# A minibinder against a DUF465 domain-containing protein

The target is a DUF465 domain-containing protein from Alphaproteobacteria.

Target sequence: MPDPEALAEIEQRIAIIRDNLRELVEQAAGYSGAADEELNSDRIANQQARLDALLKERDELLKQ

Starting binder sequence: GFKDYVREAERKAKKAETPAGIVIVLLAVLIKAIKDPGLSDDEKEIFLQVVLSLIEERIGGDKKKEKKASEHAAAVYRSLRA

Structure prediction before any mutation:
């Protein structure tokens, strides 16, 4: 069985990054200008990569 | 409703001027649809296909950028539904 404290910690991290991703995308959609759009695209991709890594870590924890 | 999200996605994709901008506005509408408890799981899946169609329509002239954008939208969808 996975350690309940470790699982709770990673679920909290996942929730935080999901909220950050949602907020970042929403705010980016309100901006104009090509330079801002590319910077925001990079920021969104970075948060997506962090989320993917956390989800993989959660999946590995759940296998224990 | 579902039709309202489709109209919003179409309007925003038409207004955006760059591939990055198109993806960003479509991701924003996609995230709103995913969060909406009034849409069924099937409707959310169909809406992803609408988003992918709009990406192809607006960015399809550059196949590398289109593929990257489509993969990004699908990844966001999976990550928020996982």
């Amino acid at each position: 069985m996975p350690d309940p404290e470790a699982l709770a910690e990673i679920e909290q991290r996942i929730a935080i990054i999901r909220d950050n991703l949602r907020e970042l995308v929403e705010q980016a959609a309100g901006y104009s200008g090509a330079a801002d759009e590319e910077l925001n695209s990079d920021r969104i991709a970075n948060q997506q990569a962090r989320l993917d890594a956390l989800l993989k870590e959660r999946d590995e924890l759940l296998k224990q | 409703g579902f039709k309202d999200y489709v109209r919003e996605a179409e309007r925003k994709a038409k207004k955006a001027e760059t591939p990055a901008g198109i993806v960003i506005v479509l991701l924003a509408v996609l995230i709103k649809a995913i969060k909406d408890p009034g849409l069924s799981d099937d409707e959310k899946e169909i809406f992803l296909q609408v988003v992918l169609s709009l990406i192809e329509e607006r960015i399809g002239g550059d196949k590398k950028k289109e593929k990257k954008a489509s993969e990004h939208a699908a990844a966001v969808y999976r990550s928020l539904r996982a």

All structures and effects described here are computed predictions, not measurements, and real binding may differ.

## Contacts along the binder's helices 2 and 4

The first trial, A20R, replaces a small residue in the binder's helix 2 that rests against the target's Glu37. As far as binding the target goes, the swap is predicted to be detrimental, and the starting design remains the current lead. The variant cannot be placed on the target with confidence. Although arginine complements glutamate in charge, this spot probably has too little room for it.

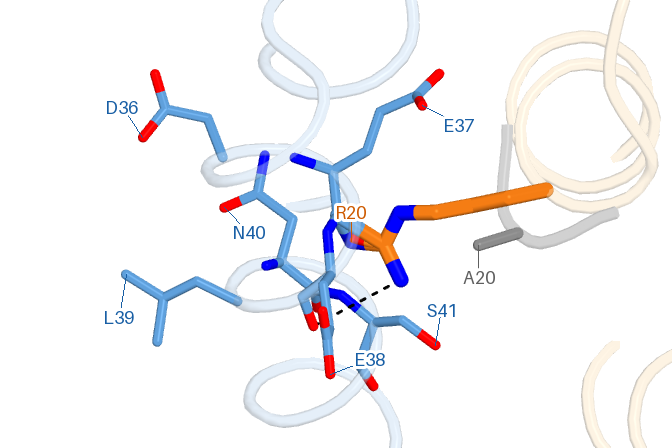
Close-up of A20R beside target residues Asp36 to Ser41, with the old side chain in gray, the new one in orange and the target's residues in blue. These views use one predicted model apiece and draw its polar contacts as dashes; the text goes by what most predictions agree on, which may be fewer bonds.

S79Y alters the binder's helix 4, where Ser79 hydrogen-bonds to the target's Gln48 and Asp52, lies against Leu51 and makes a backbone hydrogen bond with Arg18. In this variant, the modelled bond with the target is weaker than in the current lead. No reliable bound arrangement emerges. Tyrosine keeps a hydroxyl group but holds it at the end of a large ring, probably beyond the partners that serine reaches.

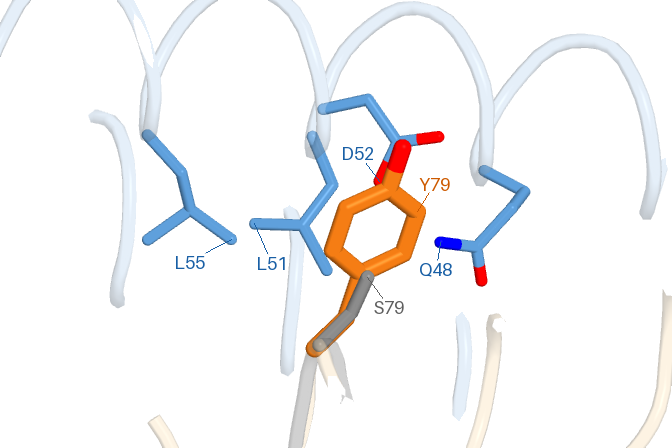
S79Y laid onto the earlier design's pose, with the target's Gln48, Leu51, Asp52 and Leu55.

L27E puts a charge in helix 2, at a leucine that only grazes the target's Val25 and Ile44. It yields a binder expected to grip the target less firmly than the current lead does. The geometry of the complex becomes uncertain, so the reason must be inferred: a carboxylate beside these nonpolar residues would shed water and receive little in return.

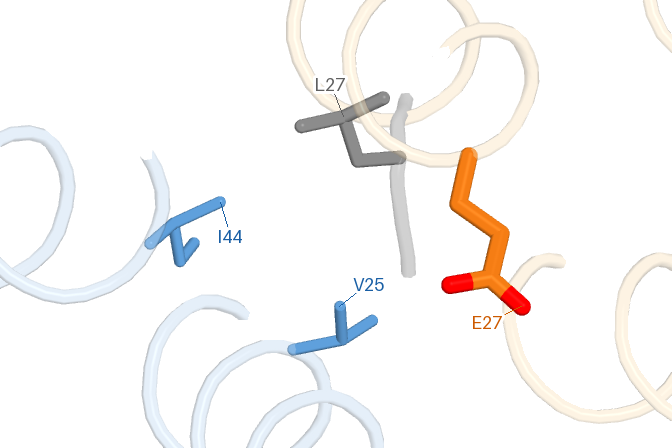
L27E with the target's Val25 and Ile44.

## The target surface from Glu37 to Gln48

H72L replaces a histidine in helix 4 that sits against the target's Ile44 and Ala45. The prediction is a tighter binder, and this variant becomes the current lead. Leu72 contacts the target's Ala45 and Gln48. Elsewhere, binder Val25 loses touch with target Ala29, and binder Ser79 gives up its hydrogen bond to target Asp52. Leucine is easier to bury than polar histidine, which may outweigh these losses.

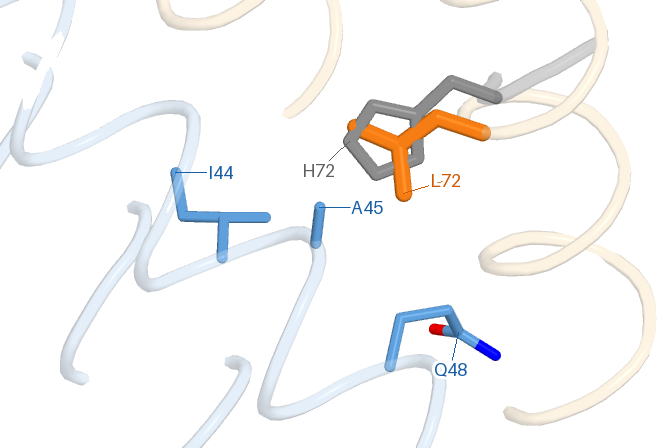
H72L with the target's Ile44, Ala45 and Gln48.

G21K adds a long, positive side chain to helix 2, where Gly21 makes only glancing contact with the target's Glu37. Predicted binding stays about where it is, and the swap is not kept. Lys21 lies against Glu37 without forming a salt bridge, and the binder's Ala82 gains contact with the target's Leu55. A flexible lysine may lose about as much by settling there as it gains.

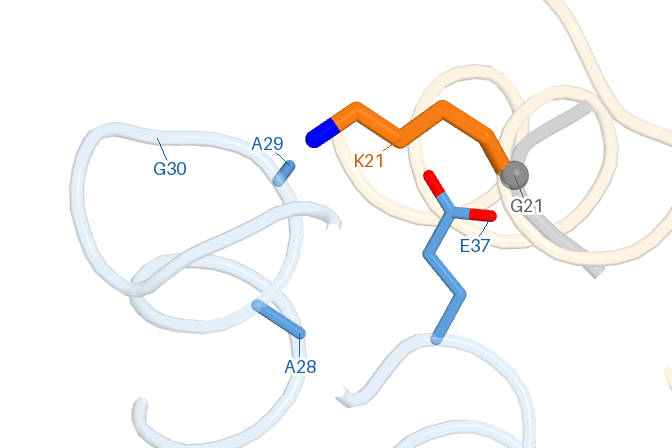
G21K with the target's Ala28, Ala29, Gly30 and Glu37.

A69Y places an aromatic ring on helix 4, at an alanine with no lasting contact with the target. The swap is predicted to favor complex formation strongly, and it joins H72L in the current lead. Tyr69 rests on the target's Ser41 and hydrogen-bonds to it. Binder Lys65 gains a salt bridge with target Glu38, and binder Ala82 meets target Leu55, while target Gln48 loses its contact with binder Leu72 and its backbone hydrogen bond with binder Ala75. Tyrosine appears to span a gap that alanine leaves open, perhaps adjusting how the whole helix sits.

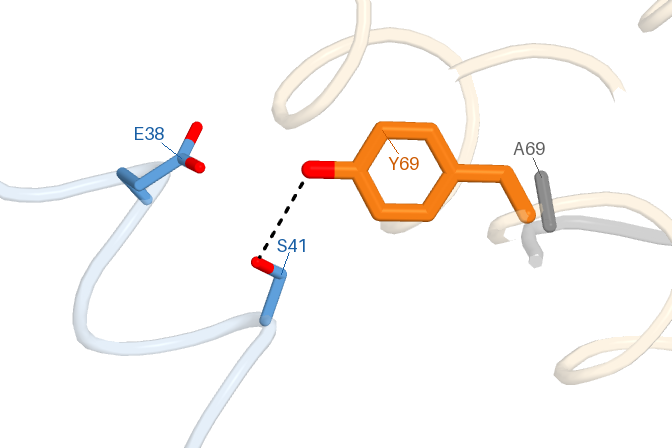
A69Y with the target's Glu38 and Ser41.

## Helix 4 toward the binder's C-terminus

S79A removes the hydroxyl from the binder's Ser79, which now hydrogen-bonds to the target's Gln48, touches Leu51 and makes a backbone hydrogen bond with Arg18. For binding to the target, the swap is computed to be detrimental. Ala79 preserves the interactions with Arg18 and Leu51, but the hydrogen bond to Gln48 disappears. This suggests that serine contributes through its hydroxyl as well as its small size.

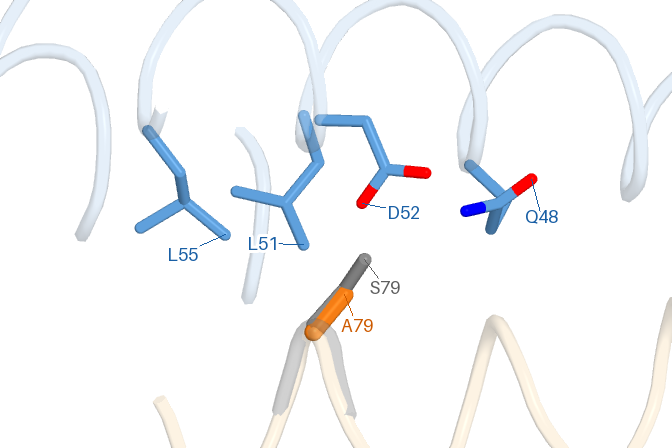
S79A with the target's Gln48, Leu51, Asp52 and Leu55.

S79K exchanges the same serine, with its links to the target's Arg18, Gln48 and Leu51, for a long, charged residue. The predicted association is far weaker than in the current lead. The model finds no trustworthy placement for the binder. Lysine could in principle pair with the target's Asp52, but like tyrosine it probably does not fit, and it would bring positive charge toward Arg18.

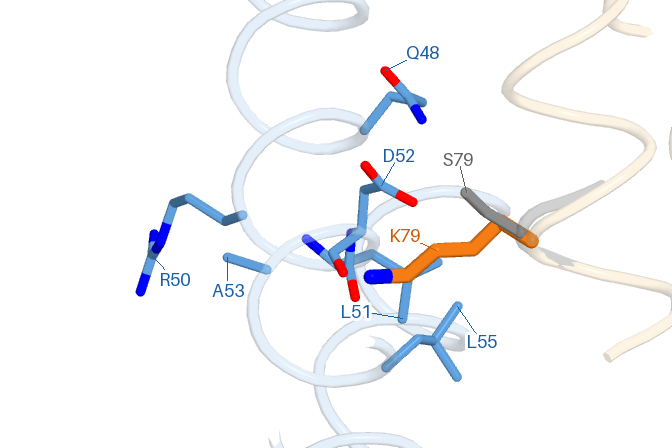
S79K laid onto the earlier design's pose, with target residues including Gln48, Leu51, Asp52 and Leu55.

A75I enlarges a helix 4 alanine that lies against the target's Gln48. The resulting binder is expected to hold the target far less firmly than the current lead. Its bound position is left unresolved. Isoleucine branches close to the backbone, so it may wedge the helices apart where alanine lets them approach closely.

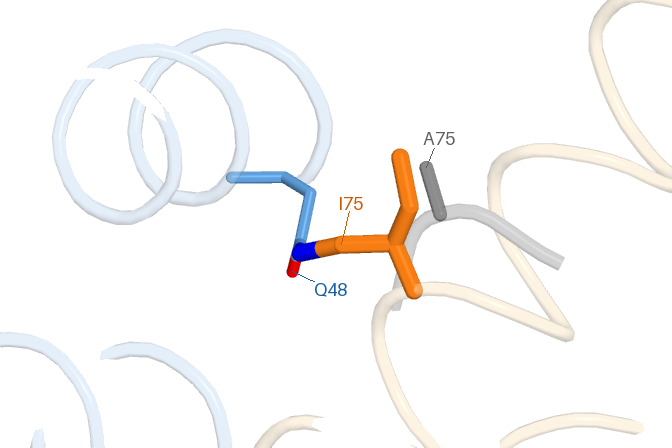
A75I with the target's Gln48.

E71A removes a negative charge from helix 4, at a residue that has no consistent partner on the target. The variant is predicted to be on par with the current lead and is not carried forward. Ala71 does not engage the target either, so this side chain seems to matter little for recognition.

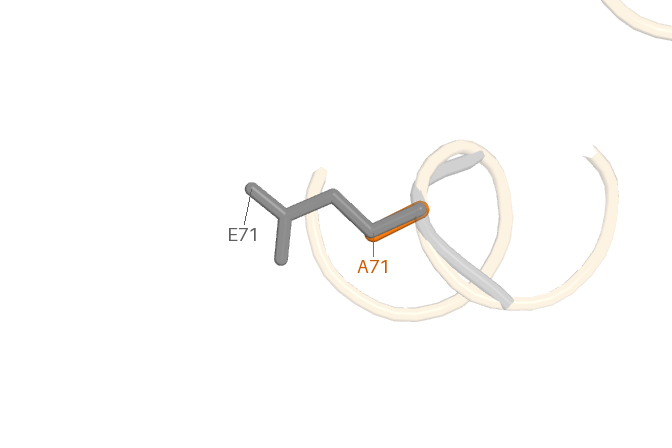
E71A, with no target residue close enough to be drawn.

## The middle of the interface and its margins

L27F tries a larger nonpolar residue at the binder's Leu27, which lightly brushes the target's Val25 and Ile44. Computed binding drops sharply, and no dependable model of the complex results. A rigid ring may crowd the interface or disturb the binder's own packing. Taken with L27E, this suggests that both shape and nonpolar character matter here, even though direct contact is slight.

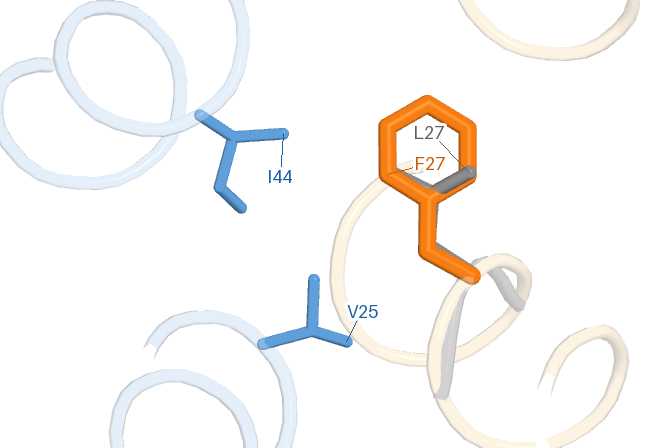
L27F with the target's Val25 and Ile44.

V76L lengthens a helix 4 valine that touches the target's Gln48. The swap is expected to leave complex formation essentially unaffected, and valine stays. Leu76 reaches the target's Leu21 instead, binder Leu72 regains contact with Gln48, and binder Lys68 loses a salt bridge with target Asp42. The gains and losses plausibly cancel.

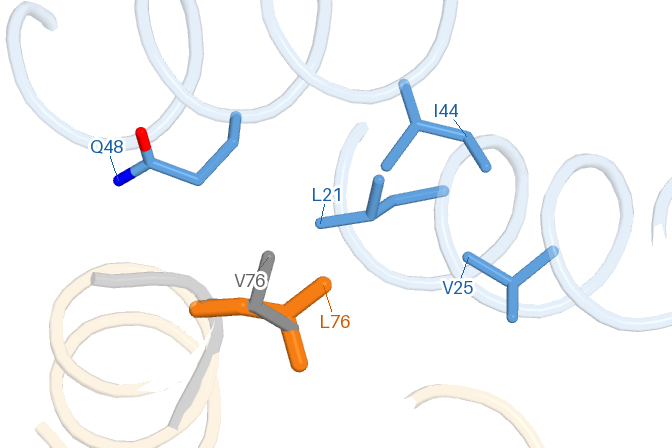
V76L with the target's Leu21, Val25, Ile44 and Gln48.

I24V shortens a helix 2 isoleucine that nestles among the target's Ala28, Ala29, Glu37, Asn40 and Ser41. In terms of predicted binding, the swap is highly detrimental. Val24 still touches Ala28, Ala29 and Ser41 but falls short of Glu37 and Asn40. Removing a single carbon apparently leaves this pocket underfilled.

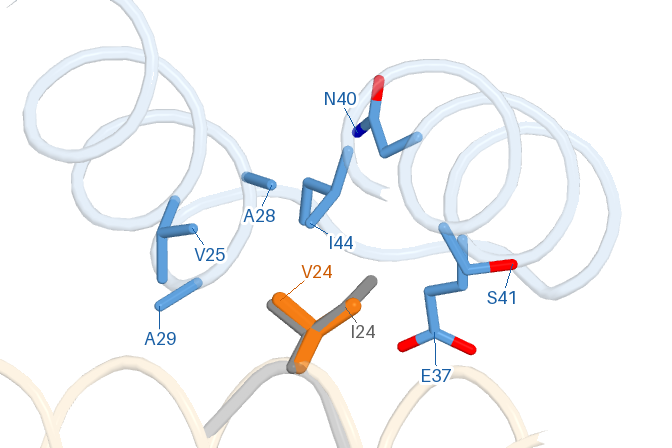
I24V with target residues including Ala28, Ala29, Glu37, Asn40 and Ser41.

G21R returns to the binder's Gly21, which just skims the target's Glu37. In this variant, the modelled bond with the target is about as strong as in the current lead, which keeps its glycine. Arg21 hydrogen-bonds to the backbone of the target's Ala28, Ala29 and Tyr31 and rests against Ala29 and Glu37. These added contacts do not explain the neutral result, though the cost of ordering and dehydrating arginine may offset them.

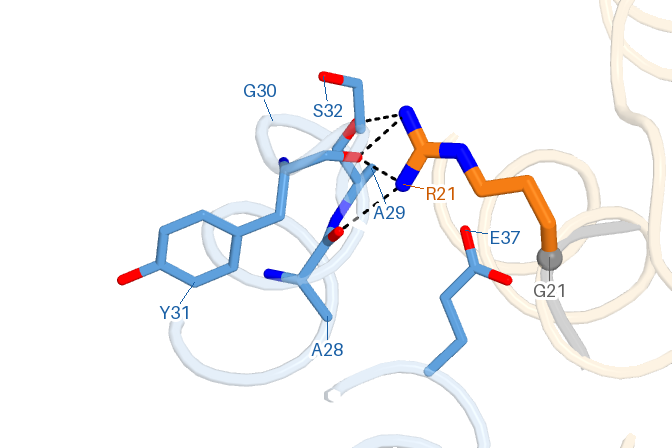
G21R with the target's Ala28 to Ser32 and Glu37.

I24W puts the largest side chain where the binder's Ile24 meets the target's Ala28, Ala29, Glu37, Asn40 and Ser41. It yields a binder predicted to grip less firmly than the current lead. Trp24 trades Glu37 for the target's Ile44, while binder Val25 gains contact with target Ala29, and binder Leu27 with target Val25.

Polar contacts shift too. Binder Thr18 loses its hydrogen bond to target Glu37, binder Lys65 moves its salt bridge from target Glu38 to Glu37, and binder Lys68 parts from target Asp42. The ring seems to be accommodated only at the expense of the surrounding polar network.

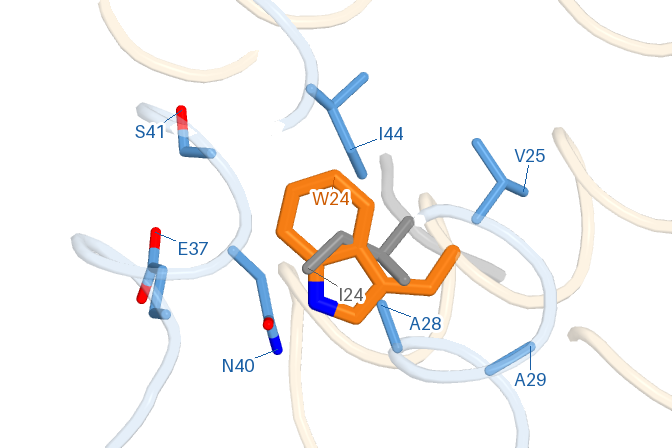
I24W with the target's Val25, Ala28, Ala29, Glu37, Asn40, Ser41 and Ile44.

I24L keeps the size of the binder's Ile24 but moves its branch point, in the same pocket of target residues Ala28, Ala29, Glu37, Asn40 and Ser41. The prediction is a far looser binder than the current lead. Leu24 retains those contacts except for Ala29. Binder Leu27 gains contact with target Ile44, and binder Ala75 recovers its backbone hydrogen bond with target Gln48. Since smaller, larger and equally sized replacements all rank lower, the pocket probably selects for isoleucine's particular shape.

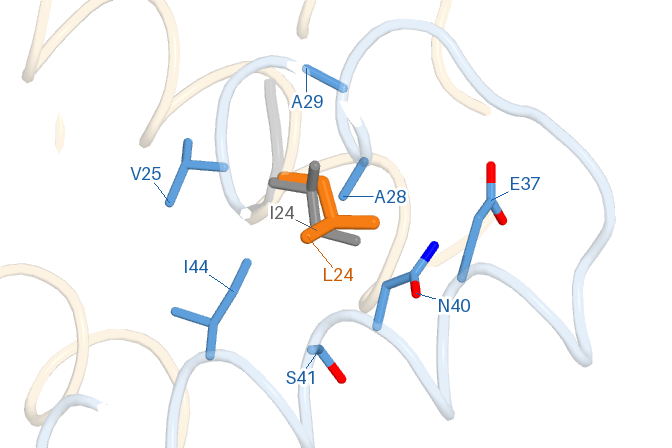
I24L with target residues including Ala28, Ala29, Glu37, Asn40 and Ser41.

## Helix 2 opposite the target's charged side chains

A20H introduces a ring at the binder's Ala20, whose methyl group rests on the target's Glu37. Predicted binding goes down steeply. His20 touches both Glu37 and the neighboring Glu38, but the salt bridge from binder Lys65 to Glu38 is lost. As with arginine at this position, added bulk probably interferes with a close approach to the target.

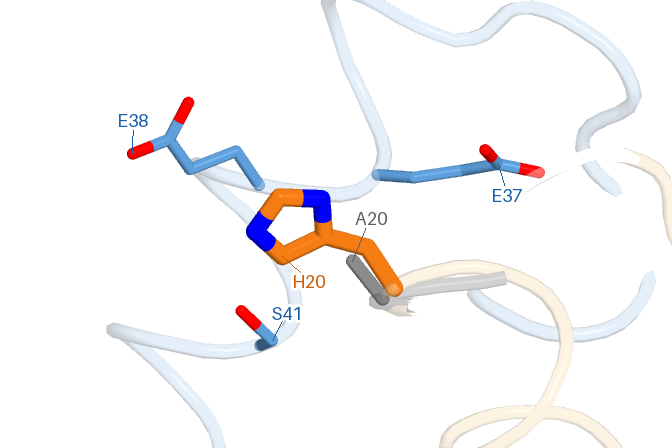
A20H with the target's Glu37, Glu38 and Ser41.

K35D reverses the charge of a helix 2 lysine that lies against the target's Arg22, which is also positive. The swap is predicted to favor complex formation and is taken into the current lead. Asp35 stays in contact with Arg22 and now forms a salt bridge with it. The likely reason for the gain is that attraction replaces repulsion at an existing contact.

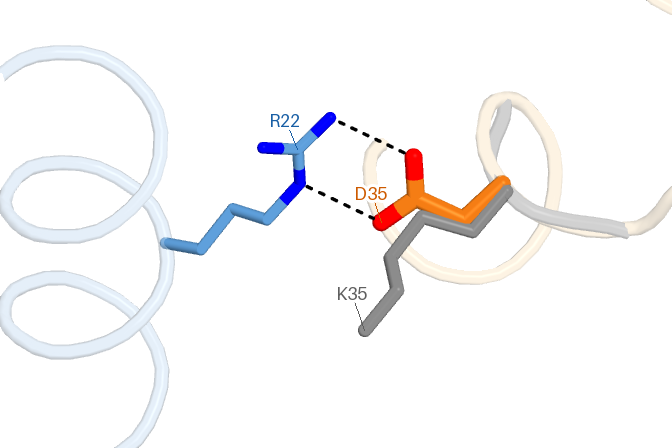
K35D with the target's Arg22.

## The interface as a whole

The highest-ranked variant in the series is H72L+A69Y+K35D, which is predicted to bind far better than the starting design.

Final binder sequence: GFKDYVREAERKAKKAETPAGIVIVLLAVLIKAIDDPGLSDDEKEIFLQVVLSLIEERIGGDKKKEKKYSELAAAVYRSLRA

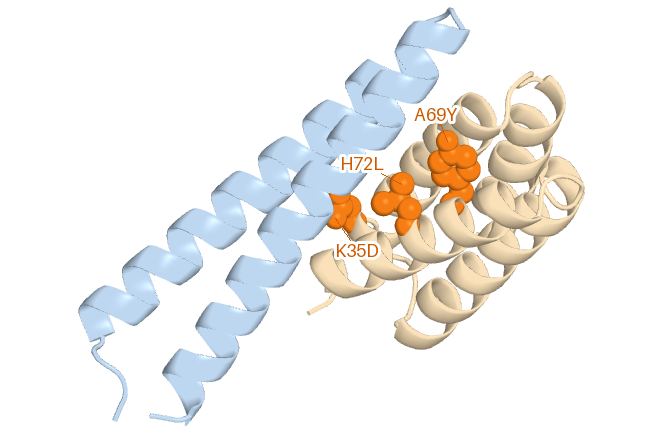
The whole final complex, with the target in pale blue, the binder in pale orange and the side chains that differ from the start as orange spheres.

The final complex is modelled with confidence, and the binder's helices 2 and 4 carry most of the interface. In the loops, binder Thr18 hydrogen-bonds to target Glu37, while binder Ala82 touches target Leu55 and makes a backbone hydrogen bond with target Arg18.

On helix 2, the predictions favor isoleucine at position 24, filling the pocket between the target's Ala28, Ala29, Glu37, Asn40 and Ser41. They also favor a small alanine at 20, leucine at 27 and a negative side chain at 35 to pair with the target's Arg22. Binder Ile31, which no trial varies, adds packing against the target's Arg22 and Val25.

On helix 4, they favor tyrosine at 69 against the target's Ser41, where the final model retains the packing but not the hydrogen bond. Nonpolar leucine suits position 72 opposite the target's Ala45. Facing the target's Gln48, position 75 does best kept small, and 79 as a small, hydrogen-bonding serine. The binder's Lys65 and Lys68 pair with the target's Glu38 and Asp42, and its Leu80 rests on the target's Arg18.

Binder positions 21, 71 and 76 tolerate the swaps tried but gain nothing clear from them, even when contacts are added. The predictions argue against extra bulk at 20, 75 or 79, loss of the hydroxyl at 79, an acidic or aromatic residue at 27, a reshaped side chain at 24, and a positive charge opposite the target's Arg22.